Side-Chain Swaps in an Antibody Against a CGNR Zinc Finger Domain-Containing Protein

The site examined here poses a problem of mixed character. It is crowded with acidic side chains, yet basic ones sit among them, and greasy and aromatic patches lie between. A binder must therefore place each charge with care while still burying nonpolar surface. The target was a CGNR zinc finger domain-containing protein from an Actinomycetes bacterium, and the binder was an antibody Fv, a paired VH and VL. All structures and binding outcomes described here were computed; none was measured.

Target sequence: MDFTHYSDEAVAIAVDLVNSRGSWTGLEYLPDSEAVIRFLGDHGLPAPRSVGKREIENVHTLRERLSAAFTAPDEKTSVNILNKLLDEVGTHPQLTDHDGGGWHLHYVPAGKAVSEQLTAVAAMGLASVIAEHGFRRIGICSADECRDVYIDMSRNKSRRYCDDSCSSRMNVAAYRSRRKQDSA

Starting binder sequence: VH: EVQLVESGGGLVKPGGSLRLSCAASGFTSDNYYDHWVRQAPGKGLEWVSSINSINSFTYYADSVKGRFTISRDNSGNSLFLQMNSLRVEDTAVYYCARMSKEYSGLLYVWDIDNWGQGTLVTVSS VL: QSVLTQTPSASGTPGQRVTISCSGSRSIIDTRYLYWFQQFPGAAPQLLIYRVNERASGVPARFSGSKSDTSASLAISGLRSEDEAHYYCAAKEPFSSSLVFGGGTKVTVL

Co-folded model of the target and the binder:
Amino acid sequence: MDFTHYSDEAVAIAVDLVNSRGSWTGLEYLPDSEAVIRFLGDHGLPAPRSVGKREIENVHTLRERLSAAFTAPDEKTSVNILNKLLDEVGTHPQLTDHDGGGWHLHYVPAGKAVSEQLTAVAAMGLASVIAEHGFRRIGICSADECRDVYIDMSRNKSRRYCDDSCSSRMNVAAYRSRRKQDSA
Amino acid sequence: EVQLVESGGGLVKPGGSLRLSCAASGFTSDNYYDHWVRQAPGKGLEWVSSINSINSFTYYADSVKGRFTISRDNSGNSLFLQMNSLRVEDTAVYYCARMSKEYSGLLYVWDIDNWGQGTLVTVSS
Amino acid sequence: QSVLTQTPSASGTPGQRVTISCSGSRSIIDTRYLYWFQQFPGAAPQLLIYRVNERASGVPARFSGSKSDTSASLAISGLRSEDEAHYYCAAKEPFSSSLVFGGGTKVTVL
């Protein structure tokens, strides 16, 4: 199945924003203005010179609400969360040809705050996954101590881990455990 | 054909200044970081500075803050490192490297496969 | 600043498997931003592995990567004389745009 997309970047923003609370590491990857600015730059978004403490808190609140959409028990719950997010920021469709990718739809918020921009793009990114690929493509990592989320693009919807490295560390741990049992 | 070429290295006395250039060609991505990475003789690799292509924000290792300035032109074809107040411990080969965001469908990587050949900076009295 | 620690040397005979380790905190041993480079004398580093175990274009399958909580590994199976080089682990710093390099491992083919 060939999956088409609302911007690949919008989906990546949604996933990376949820995972910026490092469930495996126990660290906050968006603790301050510099980290949020780096996140915006990593995702090709313009950034202000600084991000205020309240806006950092708003980004963390958005992250928690997006996490609830990823981890929702059913499609209706996830869609309801996403629609509320989009309604709150007053999103408007706009055609753009920014960066030579051809004309495509962006959904822009009424305001220009960092948290509003991230809400619009991230909520639309996840909404497009549900609409174009299906809710079942949304996954939560099965590795020990990891709660990172991912989009499962595997053919059989068989992905279990947020990244190949969680798969790798789980496989190494299982191999070492069997060797320990054999030698005891 | 993707290429990075450094220039501007040379011999300079402590306290002096030098400006390195890196010419970039053949790149198609507009979302990247340009890095300066250095390697002192017989030593390992050390990150020096970075600049973001989207917002032009700059980042520096503590050892060079206040002395070095990274910059780029708007096209992304030229990257610069202005080095002031040079010290003997700044003696190294300086590499430029481009770390590009590369997509394949909904997946992406930060690709840092593109390095220049390096330019030697020697700080000696 | 974060630190990546490598053993300074490793060796093997042709055909053997050599494993290089790189250790650091859980935060710097992040799966999304972990790299391995090969460097020959007088040359720029060349990317071998990214995202823990993804091989760069043209890299032979005998190079493989893995990680655990605080360690990453590069394995070279079927060691060849042309594999004699310095090998560096590296990571993108999660809180800034810095790169962090390990101290390097010299691999010697006996």

Binder residues carry the prefix VH or VL and are numbered sequentially along each chain; residues without a prefix belong to the target. In the starting model, VH Lys101 paired with Glu9 and also reached Asp42 and His43. VL Arg26 paired with Glu145, VL Arg32 with Asp16, and VL Arg51 with Asp163. VL Phe95 packed against Leu27 and Tyr29. Each step below was compared with the current lead, the best design up to that point.

1. Step 1 combined VH K101R + VH W110T + VL S97T. If these swaps were introduced, binding was predicted to weaken, and the starting design remained the current lead. In CDR-H3, VH Lys101 had held a salt bridge with Glu9 and hydrogen bonds to Asp42 and His43; Arg101 kept only the bond to the Asp42 backbone. VH Trp110 had packed on Asp42, whereas Thr110 made no steady contact. VL Thr97, in CDR-L3, gained a hydrogen bond to Asp42. The loss of the Glu9 charge pair and of a large aromatic surface probably outweighed that gain, although the pose also shifted and the swaps were not separated.

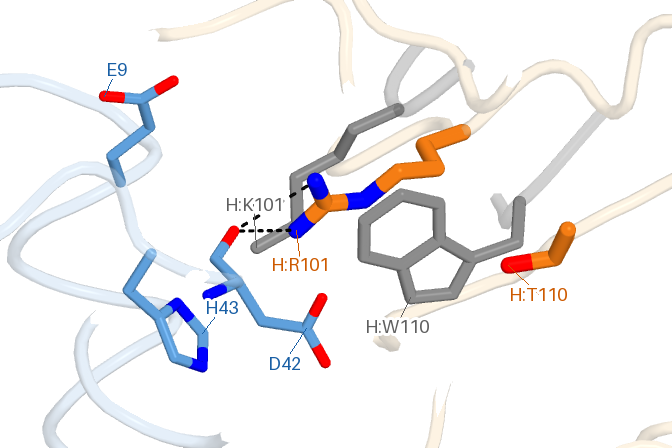
Close-up of VH K101R and VH W110T near Glu9, Asp42 and His43, with the old side chains in gray, the new ones in orange and the target's residues in blue. Each close-up shows one of several predicted models, with close polar atoms joined by dashes; the text follows the consensus of the predictions, so the two can differ.

2. Step 2 combined VH K101R + VL T31L + VL P94R. The predicted outcome was no real change in binding, so the lead was kept. This time VH Arg101 retained both the Glu9 salt bridge and the bond to the Asp42 backbone, losing only His43. In CDR-L1, VL Thr31 had hydrogen-bonded to Ser165, and Leu31 lost that contact. In CDR-L3, VL Pro94 had packed on Tyr29, while Arg94 formed a salt bridge with Asp148 instead. The new charge pair may have offset the lost polar contacts, but the combination cannot show this.

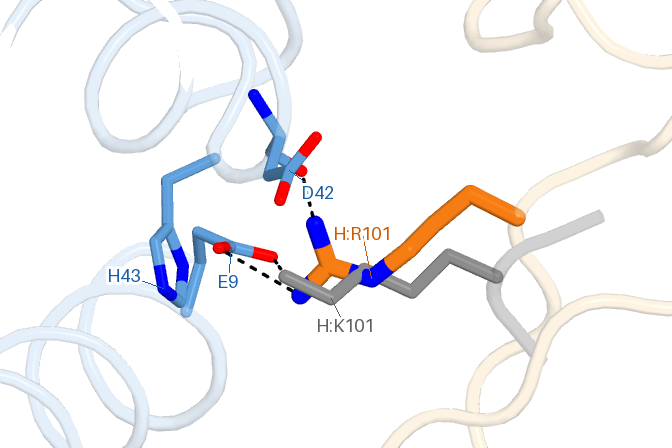
Close-up of VH K101R beside Glu9, Asp42 and His43.

3. Step 3 was the single swap VH N52I, in CDR-H2. With it in place, the binder was expected to end up weaker, and the lead did not change. Both Asn52 and Ile52 packed on Gly41, so the local contact does not account for the result. The differences lay elsewhere: VH Asn31 lost its hydrogen bond to the Asp42 backbone, VH Lys101 lost His43, and VH Tyr103 no longer packed on Glu9. Losing a polar side chain may have disturbed these neighbors indirectly.

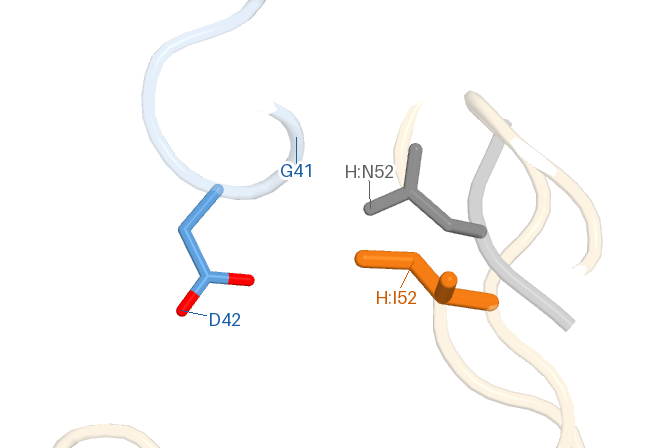
Close-up of VH N52I beside Gly41 and Asp42.

4. Step 4 combined VH D30L + VH K101E + VL D30S. Set against the current lead, this variant was predicted to be a far weaker binder, and it was set aside. Neither Asp30 had made a steady contact, although the VL residue lay close to Tyr29. VH Lys101, by contrast, had paired with Glu9. The model of the variant was too uncertain for its contacts to be read. A plausible inference is that Glu101 placed a negative charge where the target is already acidic, but the other two swaps cannot be excluded as contributors.

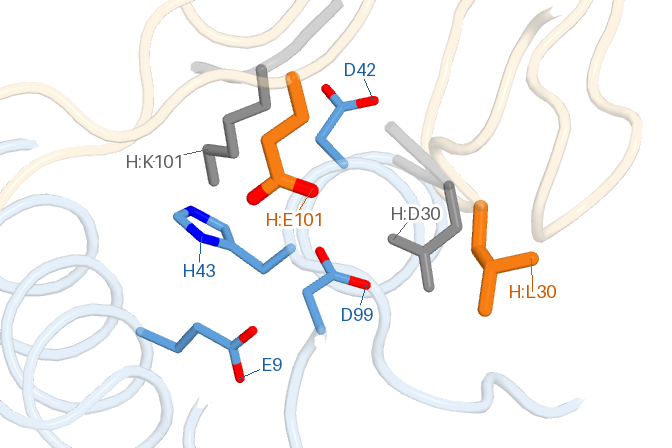
Close-up of VH K101E and VH D30L, with Glu9, Asp42, His43 and Asp99 drawn.

5. Step 5 combined VH Y103I + VH L106G + VL P94K. If these swaps were introduced, binding was predicted to improve, and the triple variant became the current lead. In CDR-H3, Ile103 still packed on Asp8 and Glu9 but gave up the tyrosine's hydrogen bond to Glu9. VH Leu106 had packed on Asp8, Val11 and Met153; Gly106 made only light contact there. In CDR-L3, VL Lys94 kept the packing on Tyr29 and added a salt bridge with Asp148. That added charge pair is the clearest local gain, though this step alone could not assign the credit.

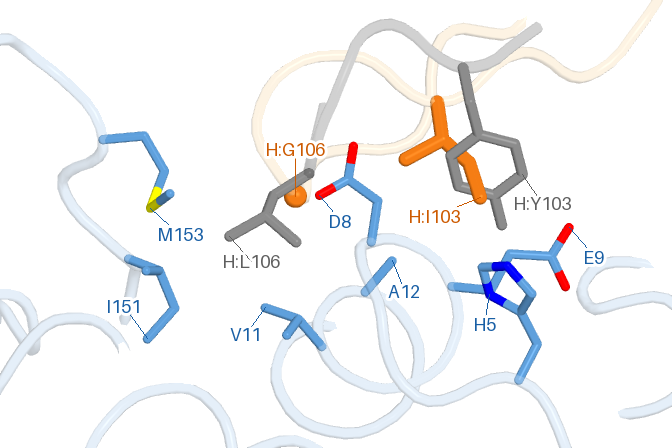
Close-up of VH Y103I and VH L106G near His5, Asp8, Glu9, Val11, Ala12, Ile151 and Met153.

6. Step 6 was the single swap VL K94P, which restored the original proline in the new lead. The predicted outcome was a large loss of binding, so Lys94 stayed. Pro94 still packed on Tyr29, but the salt bridge with Asp148 was gone. Because nothing else was altered, the result ties much of the lead's predicted advantage to Lys94, most likely through its positive charge opposite Asp148. Some contacts also rearranged nearby, with VL Arg32 pairing with Asp16 instead of Asp164.

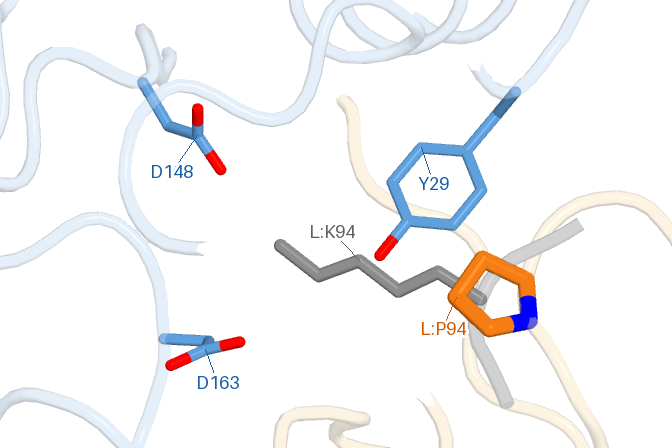
Close-up of VL K94P, with Tyr29, Asp148 and Asp163 drawn.

7. Step 7 combined VH Y59F + VL S27D + VL V52N. With these in place, the binder was expected to end up weaker, and the lead was retained. In CDR-H2, VH Tyr59 had packed on Glu34, while Phe59 packed on Arg38. In CDR-L1, VL Asp27 packed more firmly on Thr25 and Leu27 than Ser27 had. In CDR-L2, VL Val52 had lightly touched Ser165 and Ser168, and Asn52 had no steady contact. The pose shifted, and VL Arg26 lost its hydrogen bond to the Trp24 backbone. Lost polar contacts may have contributed, but no one swap can be blamed.

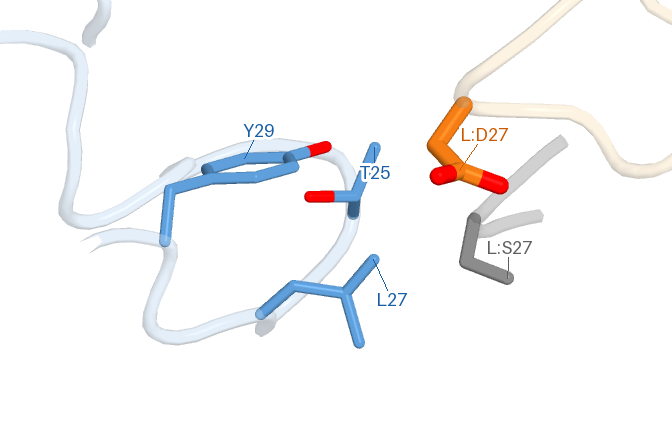
Close-up of VL S27D beside Thr25, Leu27 and Tyr29.

8. Step 8 was the single swap VH G106S, in CDR-H3. Set against the current lead, the variant was predicted to be an equivalent binder, and Gly106 was kept. Glycine had lightly touched Asp8, Val11 and Ala12; serine touched Val11, Ala12, Val15 and Ile151 just as lightly. Serine is small, which probably explains why so little changed at this position.

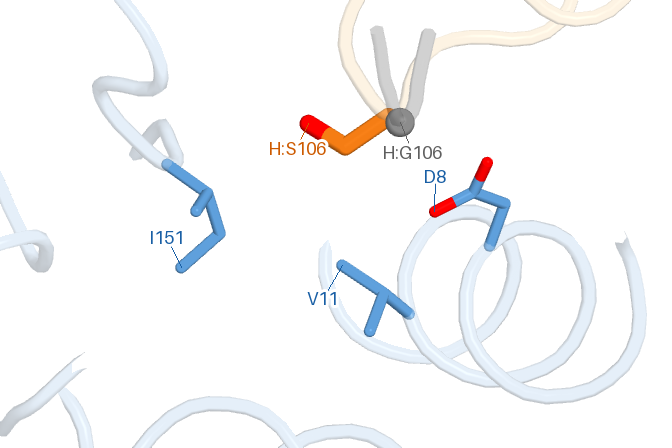
Close-up of VH G106S near Asp8, Val11 and Ile151.

9. Step 9 was the single swap VL I29L, in CDR-L1. If it was introduced, binding was predicted to improve, and Leu29 was carried forward in a new lead. The residue's own contacts offer no explanation: isoleucine and leucine are nonpolar isomers, and both only grazed Trp24 and Ser165. Elsewhere, VL Asp30 gained a hydrogen bond to Tyr29 and VH Lys101 regained one to the Asp42 backbone. The benefit may therefore have been indirect.

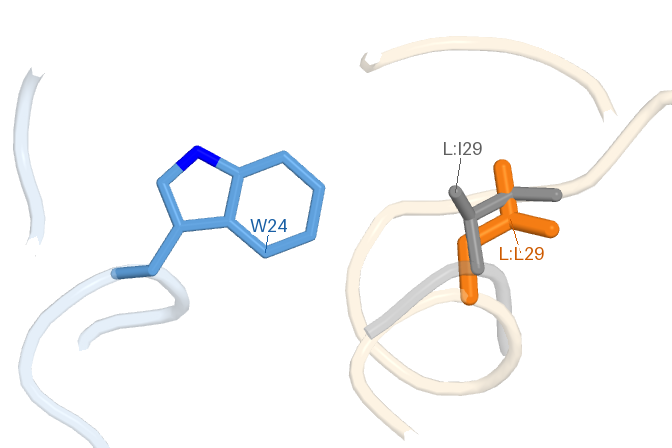
Close-up of VL I29L beside Trp24.

10. Step 10 was the single swap VH F57L, in CDR-H2. The predicted outcome was no real change in binding, and Phe57 stayed. Phenylalanine had packed on Ile37, and leucine touched it more lightly. Both side chains are nonpolar, which suits a nonpolar neighbor and may explain the tolerance.

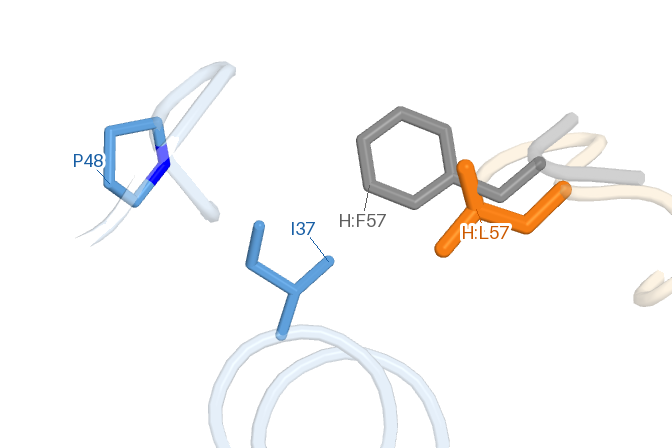
Close-up of VH F57L near Ile37 and Pro48.

11. Step 11 repeated VH N52I, now in the improved lead. With it in place, the binder was expected to bind just as the lead did, and Asn52 was kept. Both side chains lightly touched Gly41 and Asp42, and no other contact changed. The same swap had been predicted to weaken the starting design, so its cost appears to depend on the surrounding residues, not on a fixed need for asparagine.

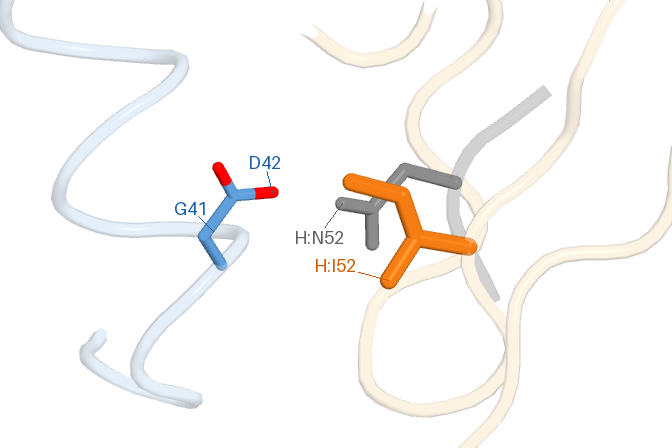
Close-up of VH N52I beside Gly41 and Asp42 in the later lead.

12. Step 12 combined VH Y33H + VH L107V + VL R26Y. Set against the current lead, this variant was predicted to be a far weaker binder, and none of its swaps was adopted. VH His33 still packed on Asp42 but lost the tyrosine's hydrogen bond to it. VH Val107 touched Arg159 more lightly than Leu107 had. In CDR-L1, VL Tyr26 packed on Trp24 and Thr25 but could not replace the arginine's salt bridge with Glu145. Losing that charge pair probably mattered, but the pose shifted and the swaps were not isolated.

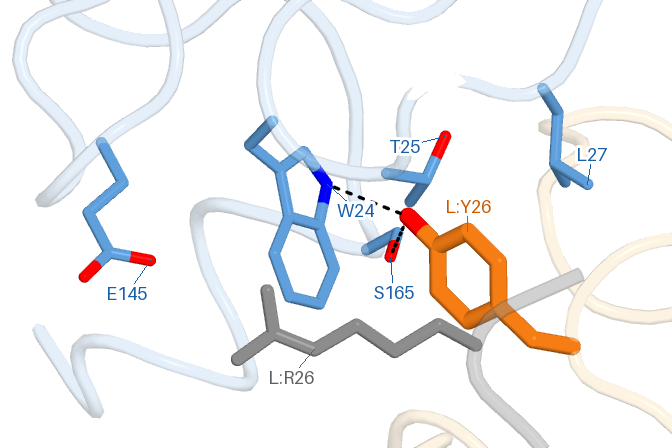
Close-up of VL R26Y near Trp24, Thr25, Leu27, Glu145 and Ser165.

13. Step 13 combined VH I54K + VL E54K + VL K92R. If these swaps were introduced, binding was predicted to stay about the same, and the lead stood. In CDR-H2, VH Ile54 had packed on Gly44, whereas Lys54 found no steady contact. In the light chain, Lys54 formed a salt bridge with Asp164, and Arg92 formed one with Asp42. The lost nonpolar contact may have offset these two charge pairs.

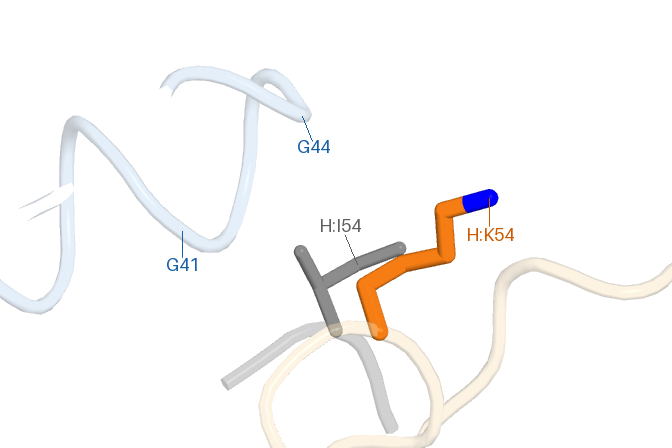
Close-up of VH I54K beside Gly41 and Gly44.

14. Step 14 combined VL Y33H + VL E54K + VL K92R. The predicted outcome was a gain in binding, and the variant became the current lead. VL Lys54 and Arg92 again paired with Asp164 and Asp42, while VL Arg32 now paired with Asp16 and Asp163. Neither Tyr33 nor His33 made a steady contact. Added positive charge facing acidic residues is the likeliest reason. Compared with step 13, the better outcome could reflect the retained VH Ile54, the new VL His33, or both.

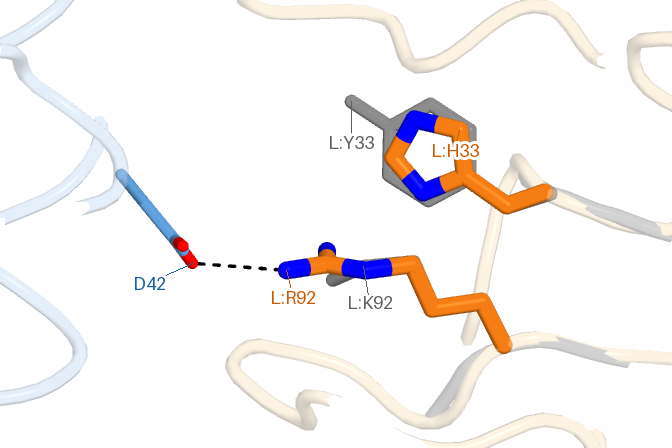
Close-up of VL K92R and VL Y33H, with Asp42 drawn.

The step 14 variant was the best design overall, and it was predicted to bind far more strongly than the starting design.

Final binder sequence: VH: EVQLVESGGGLVKPGGSLRLSCAASGFTSDNYYDHWVRQAPGKGLEWVSSINSINSFTYYADSVKGRFTISRDNSGNSLFLQMNSLRVEDTAVYYCARMSKEISGGLYVWDIDNWGQGTLVTVSS VL: QSVLTQTPSASGTPGQRVTISCSGSRSILDTRHLYWFQQFPGAAPQLLIYRVNKRASGVPARFSGSKSDTSASLAISGLRSEDEAHYYCAAREKFSSSLVFGGGTKVTVL

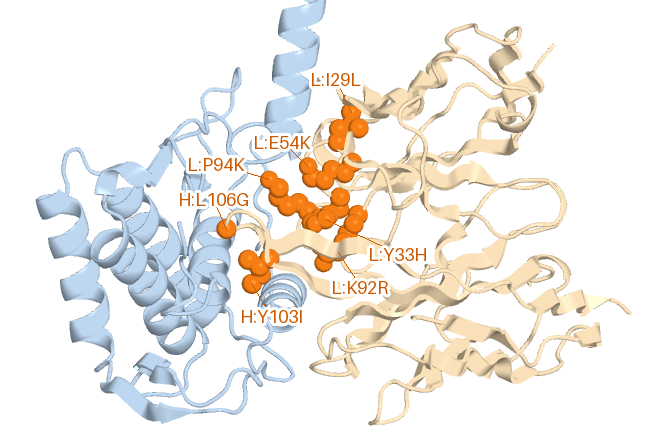
The whole final complex, with the target in pale blue, the binder in pale orange and the side chains that differ from the start shown as orange spheres.

What this target wants from a binder, as far as the predictions show, is positive charge matched to its acidic residues, supported by nonpolar and aromatic packing. The clearest case is VL 94, where the predictions favor lysine opposite Asp148; reverting it alone was costly. Arginine made the same pairing, but only in a mixed variant that brought no gain. At VL 54 and VL 92, lysine and arginine paired with Asp164 and Asp42, though they were never tested apart. VL Arg26, which faces Glu145, and VH Lys101, which faces Glu9, also look worth keeping, with the caution that their replacements were always made in company.

Around these charges, VH Ile103 packs on Asp8 and Glu9, VH Trp110 on Asp42, and VL Phe95 on Tyr29 and Phe39. A small residue was accepted at VH 106, and a nonpolar one at VH 57. VH 52 tolerated isoleucine only in the later lead. The predictions advise against removing the positive charge at VL 94 and, less certainly, against placing a negative charge at VH 101, an uncharged residue at VL 26 or a lysine at VH 54.